Interviewer: The target is a head-to-tail stopper from Caudoviricetes, with this sequence: MVPPRASYAPFRVGPPTATRSETTTHTGETMNDNAPQKFRKKPVEVTALQWDGGDQRAEELYEFTIREGERFGCTVHITQFMVLGEDDSYEVFNAYDEDGEIAPNNEVDRRIAEGYSAVVYDDLNDTWVSVATGDWIIRGVQGEFYPCKPDIFAETYEAVPA

The starting design is a 77-residue minibinder: MKRLIVKYKPKGIPIEMIFENPTEEMIRKSKEAAEKFEKLKPGEEVEVSMPNKDKDVSIAFKKASPRAMLEVYVEED

Where do they meet?

Designer: The binder's second strand pairs with the target strand around T75 and H77, while binder side chains rest on target F72, C74 and I78. Nearby, binder K9, K11, S65 and R67 reach the target's D88, E91 and N94. Structures and outcomes here are all computed: a model's rating of the predicted interface settles each comparison, with no laboratory measurement.

Interviewer: Take the binder mutations A64→E/S65→T. What do those loop residues touch?

Designer: S65 hydrogen-bonds to target E91, and A64 has no lasting contact. The design scores above the start and becomes the incumbent, the best so far. T65 keeps the bond and also packs against E91, so its extra methyl may help, though E64, still without a target partner, could contribute.

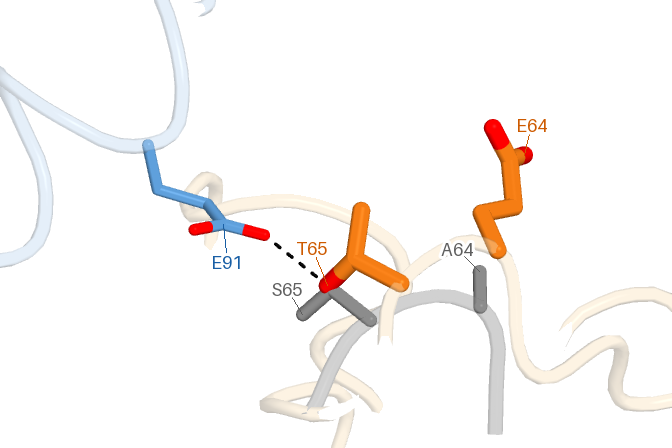
S65→T and A64→E near target E91, with old side chains gray, new ones orange and target residues blue. Only one of the repeated predictions is pictured each time, with dashes for its possible hydrogen bonds; the text goes by what most predictions agree on, which may be fewer bonds.

Interviewer: What about P14→L/A60→I?

Designer: P14, just before the second strand, lies against target T79 and bonds to its backbone; A60 has no regular partner. The modelled interaction gets stronger, and both mutations are kept. L14 adds another backbone hydrogen bond to T79, plausibly because leucine has the amide hydrogen that proline lacks. I60 only grazes target P4 and R5.

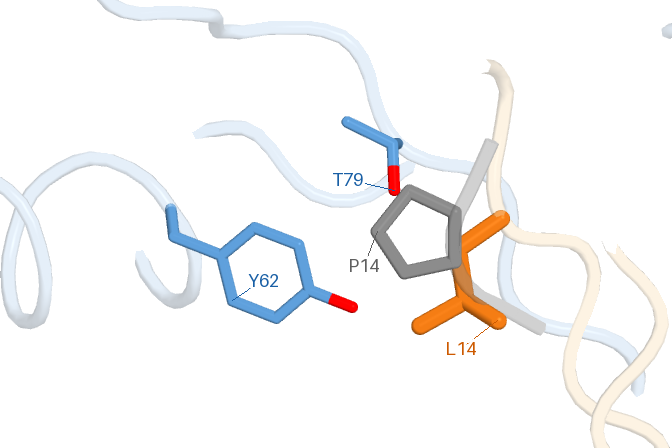
P14→L beside target Y62 and T79.

Interviewer: And Y8→F/I18→Y?

Designer: Y8, on the first strand, brushes target P4, while I18 pairs backbones with target T75. This ranks about level, so the incumbent stays. F8 drifts out of contact, and Y18 keeps the pairing and packs on T75 and H77. Those added contacts bring no evident net gain.

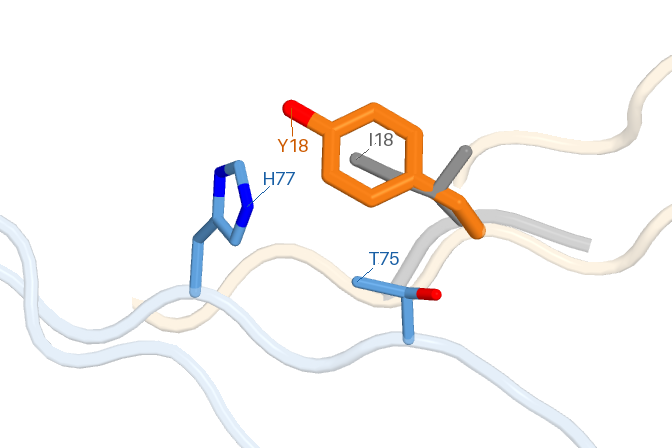
I18→Y with target T75 and H77.

Interviewer: How does L14→V/I15→M fare?

Designer: L14 bonds to target T79 through its backbone, and I15 sits against target I78. The design is predicted to bind worse. The pose moves, and although V14 retains its bonds, M15 merely skims V76, H77 and I78. Branched isoleucine probably fits here better than flexible methionine, but valine may share the blame.

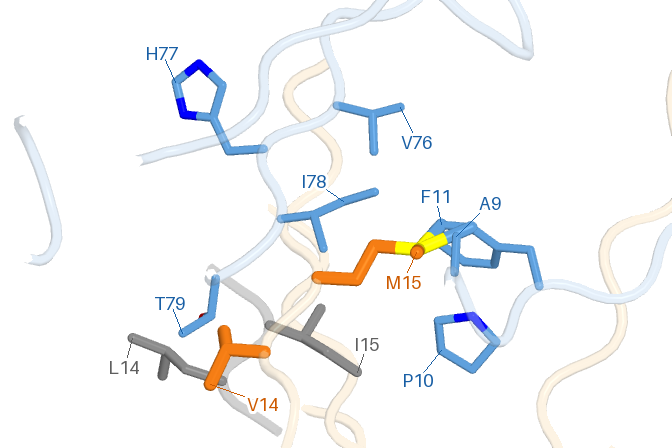
I15→M and L14→V near target V76, H77, I78 and T79.

Interviewer: Suppose it's M17→T/V57→F.

Designer: M17 rests on target C74, and V57, in the fourth strand, on target F72. That scores below the incumbent. In an altered pose, F57 still meets F72 and binder I18 settles on T75, but T17 hardly reaches C74, T75 or V76. Threonine may be too short and polar to replace methionine.

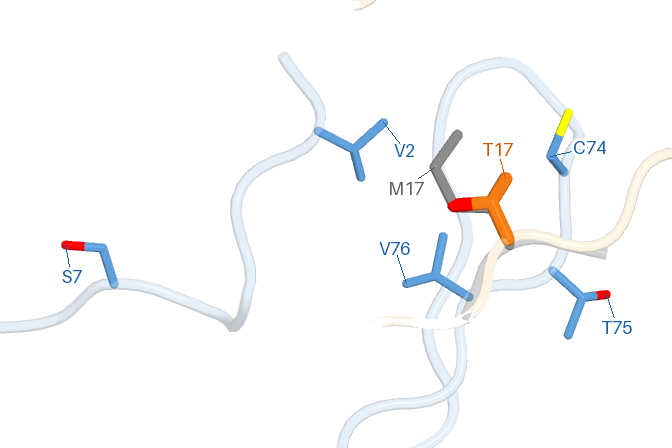
M17→T facing target C74, T75 and V76.

Interviewer: What happens with G12→S/F61→A?

Designer: G12 is in a loop lightly touching target M82, D88, E91 and V92; F61 has no steady target contact. The design ranks far worse. The binder repositions, S12 forms a backbone hydrogen bond to target W128, and binder K9 trades its D88 salt bridge for contacts with E91 and N94. The loop may need glycine's flexibility, or losing phenylalanine may unsettle the binder's fold.

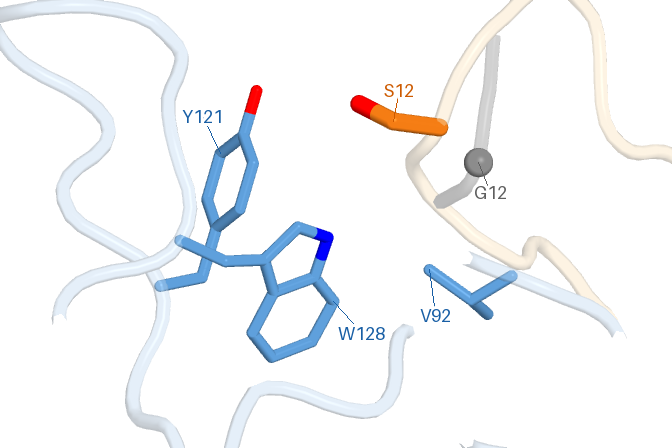
G12→S near target V92, Y121 and W128, with the old binder overlaid on the new pose.

Interviewer: And I18→Q/K62→V?

Designer: I18 pairs with target T75, while K62 has no stable hold on the target. By the model, this is less likely to bind. Q18 preserves the pairing and V62 gains nothing, so the contacts leave the drop unexplained.

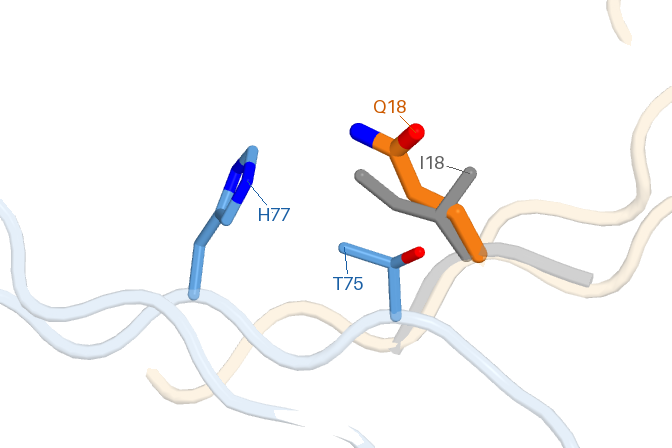
I18→Q alongside target T75 and H77.

Interviewer: What does G12→Y/I18→N do?

Designer: It replaces the glycine near target E91 and V92, and the isoleucine paired with T75. The modelled interaction gets much weaker. N18 still pairs, but Y12 only glances off V92 and W128. The pose changes, binder I13 meets target I78 and Y121, and the K9 bridge to D88 and K11 packing on E91 vanish. Both also went with serine at 12, which casts suspicion on losing glycine.

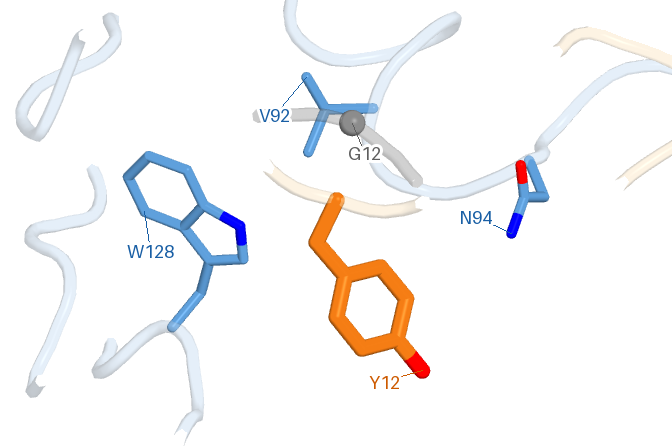
G12→Y near target V92, N94 and W128, with the old binder superimposed on the new pose.

Interviewer: Consider K11→R/L14→K/F61→T.

Designer: Loop residue K11 packs on target E91 and hydrogen-bonds to N94, L14 bonds to T79, and F61 has no target partner. The result ranks worse. R11 and K14 reproduce the old contacts, though the pose shifts. The cause is unclear; replacing F61 again might disturb the binder's own packing.

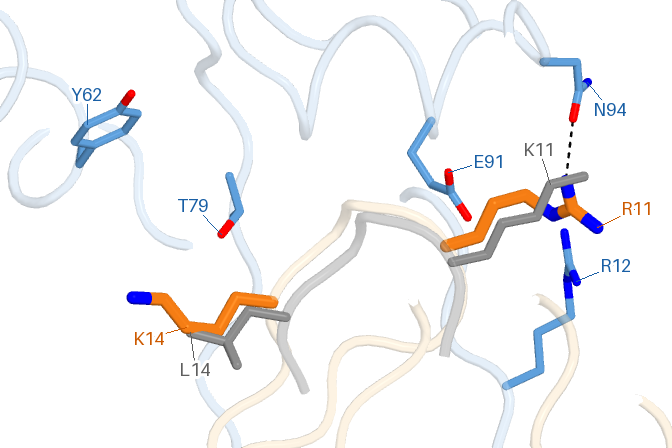
K11→R and L14→K with target T79, E91 and N94.

Interviewer: How about N52→L/E64→T?

Designer: N52, in the third strand, leans on target F72, and E64 makes no lasting contact. The ranking is essentially unchanged, and neither mutation is kept. L52 also leans on F72 and T64 stays free, so extra hydrophobicity at 52 appears to buy little.

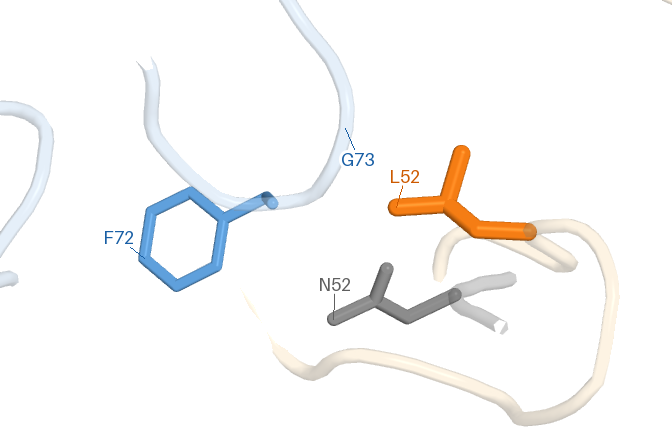
N52→L beside target F72 and G73.

Interviewer: And V57→F/T65→L/R67→Y?

Designer: V57 meets target F72. T65 hydrogen-bonds to target E91, while R67 forms a salt bridge with it and packs on Y96. This design scores far below the incumbent. With the binder displaced, F57 reaches target F11 as well as F72, but L65 scarcely touches E91 and Y67 only packs against it. Depriving that carboxylate of both polar partners is a likely cost.

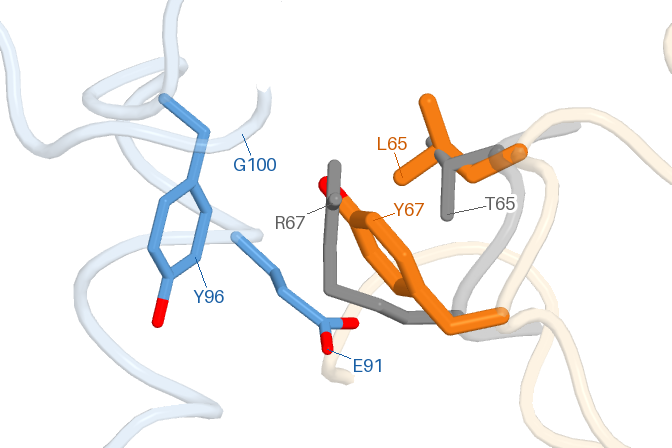
R67→Y and T65→L around target E91, Y96 and G100.

Interviewer: What comes of M17→Q/I60→M/R67→Q?

Designer: M17 covers target C74, I60 brushes P4 and R5, and R67 engages E91 and Y96. Predicted binding is worse, and the pose moves. Q17 still covers C74, M60 loses touch, and Q67 barely reaches E91. Binder G12 gains a backbone bond to E91, but that perhaps cannot replace the salt bridge.

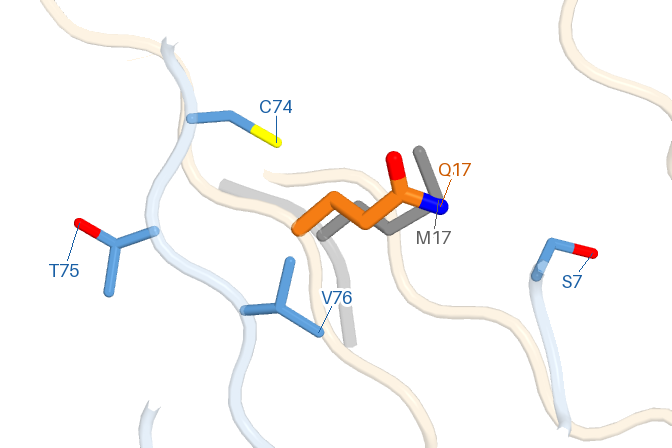
M17→Q near target C74, T75 and V76.

Interviewer: Now G12→D/L14→F/E16→K.

Designer: G12 lies near target D88 and E91, while L14 and E16 bond to the backbones of T79 and H77. The design is much less likely to bind, by the model. In a rearranged pose, D12 bonds through the backbone to W128, F14 packs on D88, E91 and V92, and K16 stays paired. Binder K9 again loses D88, suggesting the same loop disturbance, possibly compounded by phenylalanine's bulk.

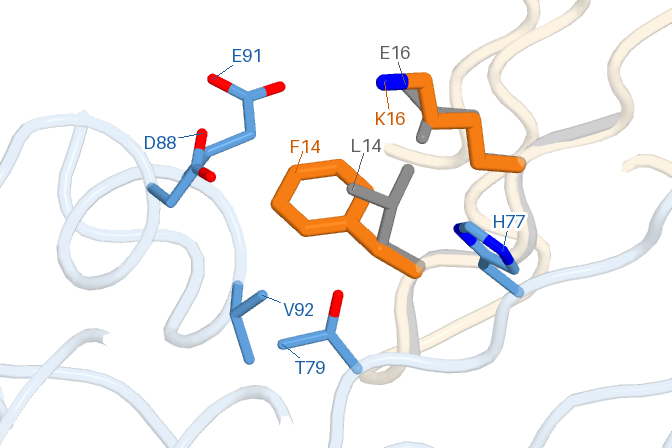
L14→F and E16→K with target H77, T79, D88, E91 and V92, the old binder laid over the new pose.

Interviewer: What about K9→Y/G12→A/R67→Y?

Designer: K9 and R67 make salt bridges to target D88 and E91 respectively, and G12 sits close to both acids. It ranks far worse. The binder moves: Y9 hydrogen-bonds to D88, A12 bonds to W128, and Y67 rests on N94. Binder K7 picks up a bridge to D88, but K11 loses E91 and N94. Removing two positive charges and the glycine together prevents singling out a cause.

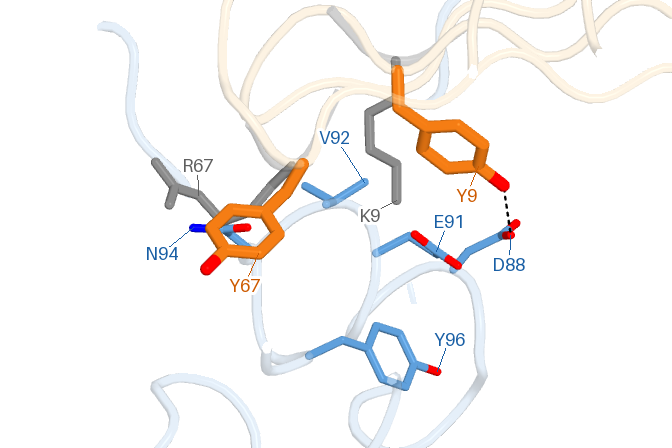
R67→Y and K9→Y by target D88, E91, V92, N94 and Y96, with the old binder overlaid on the new pose.

Interviewer: And E16→R/N52→S/E64→K?

Designer: E16 pairs with target H77, N52 lies on target F72, and E64 has no steady partner. This roughly ties with the incumbent, which stays. R16 keeps the pairing and adds a hydrogen bond to H77 and a salt bridge to target E63, while S52 nearly loses F72 and K64 stays free. Gain and loss may cancel, or neither may matter much.

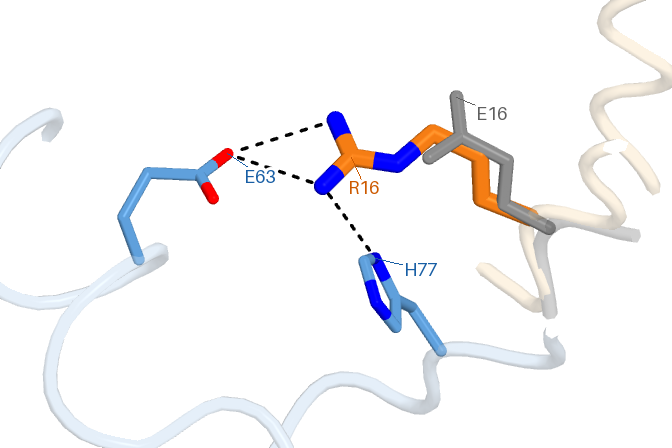
E16→R with target E63 and H77.

Interviewer: How does E16→M/R67→M compare?

Designer: E16 supplies backbone pairing to target H77, and R67 the bridge to E91 plus packing on Y96. The modelled interaction weakens, in a shifted pose. M16 stays paired and packs on H77, while M67 retains the packing on E91 and Y96 without the bridge. Every design replacing R67 loses ground, so its charge probably matters, although it never changes alone.

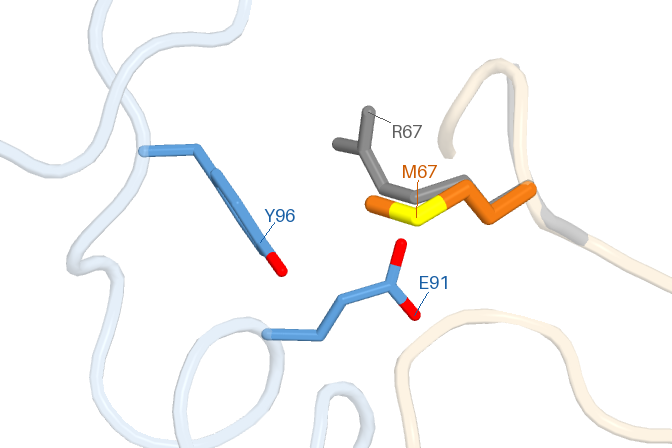
R67→M against target E91 and Y96, with the old binder superimposed on the new pose.

Interviewer: What happens with K11→Y/E16→W?

Designer: K11 engages target E91 and N94, and E16 pairs with H77. The design is predicted to bind far worse. W16 remains paired, but Y11 gives up both of lysine's partners for V92, and binder K9 stops packing on D88. Losing a positive, hydrogen-bonding side chain beside the acidic helix is a plausible reason, though tryptophan may contribute.

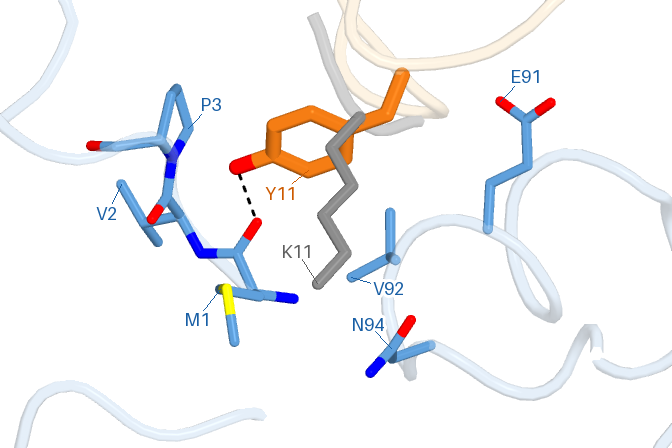
K11→Y near target E91, V92 and N94.

Interviewer: And K39→E/P51→K/D54→G?

Designer: P51, in the third strand, grazes target F72; K39 in the first helix and D54 in a loop have no steady target contact. This scores above the incumbent and replaces it. None of the new residues holds the target, but binder N52 gains a hydrogen bond to the backbone of target G73. Removing proline and adding glycine may let that segment settle closer, though no mutation is isolated.

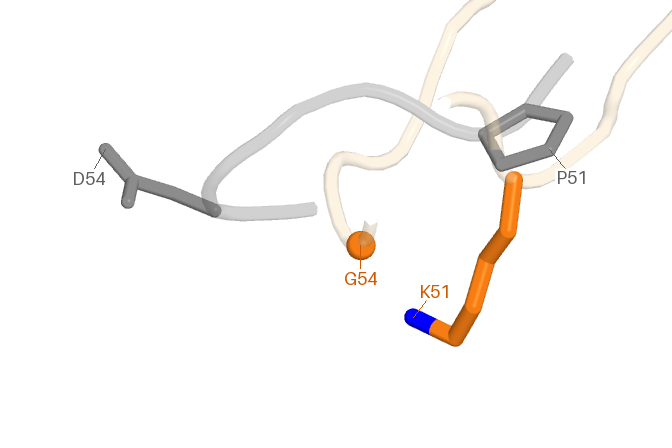
P51→K and D54→G, with no target residue near enough to be drawn.

Interviewer: Which design is best overall?

Designer: That one, carrying K39→E/P51→K/D54→G on top of A64→E/S65→T and P14→L/A60→I. It ranks far better than the start, with a confidently predicted interface: MKRLIVKYKPKGILIEMIFENPTEEMIRKSKEAAEKFEELKPGEEVEVSMKNKGKDVSIIFKKETPRAMLEVYVEED

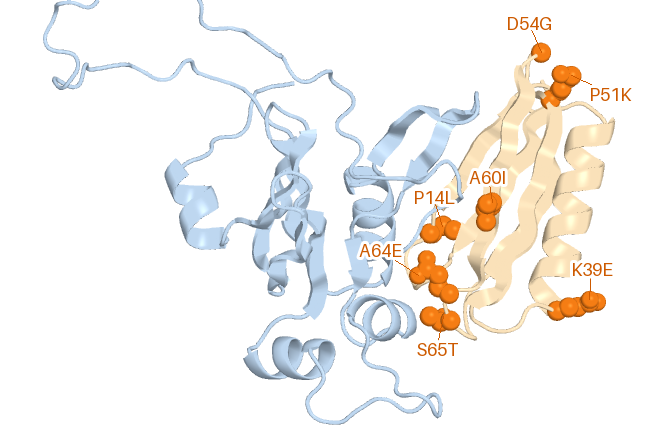
The final complex, with the target pale blue, the binder pale orange and side chains that differ from the start as orange spheres.

Interviewer: So what does this target want from a binder?

Designer: The predictions favor backbone bonds from binder positions 14, 16 and 18 to target T79, H77 and T75, with leucine at 14. They favor hydrophobic side chains around that strand: binder I13 on V92 and W128, I15 on I78, and M17, F19, V57 and I59 over F72 and C74. Binder N52 and K53 add hydrogen bonds to the neighboring target backbone.

The acidic helix appears to want positive and polar partners: binder K9 for D88, K11 for E91 and N94, and T65 and R67 for E91. Although these mutations all come in combinations, the predictions argue against replacing G12 or F61, putting polar residues at 17, and removing the positive charge at 9, 11 or 67.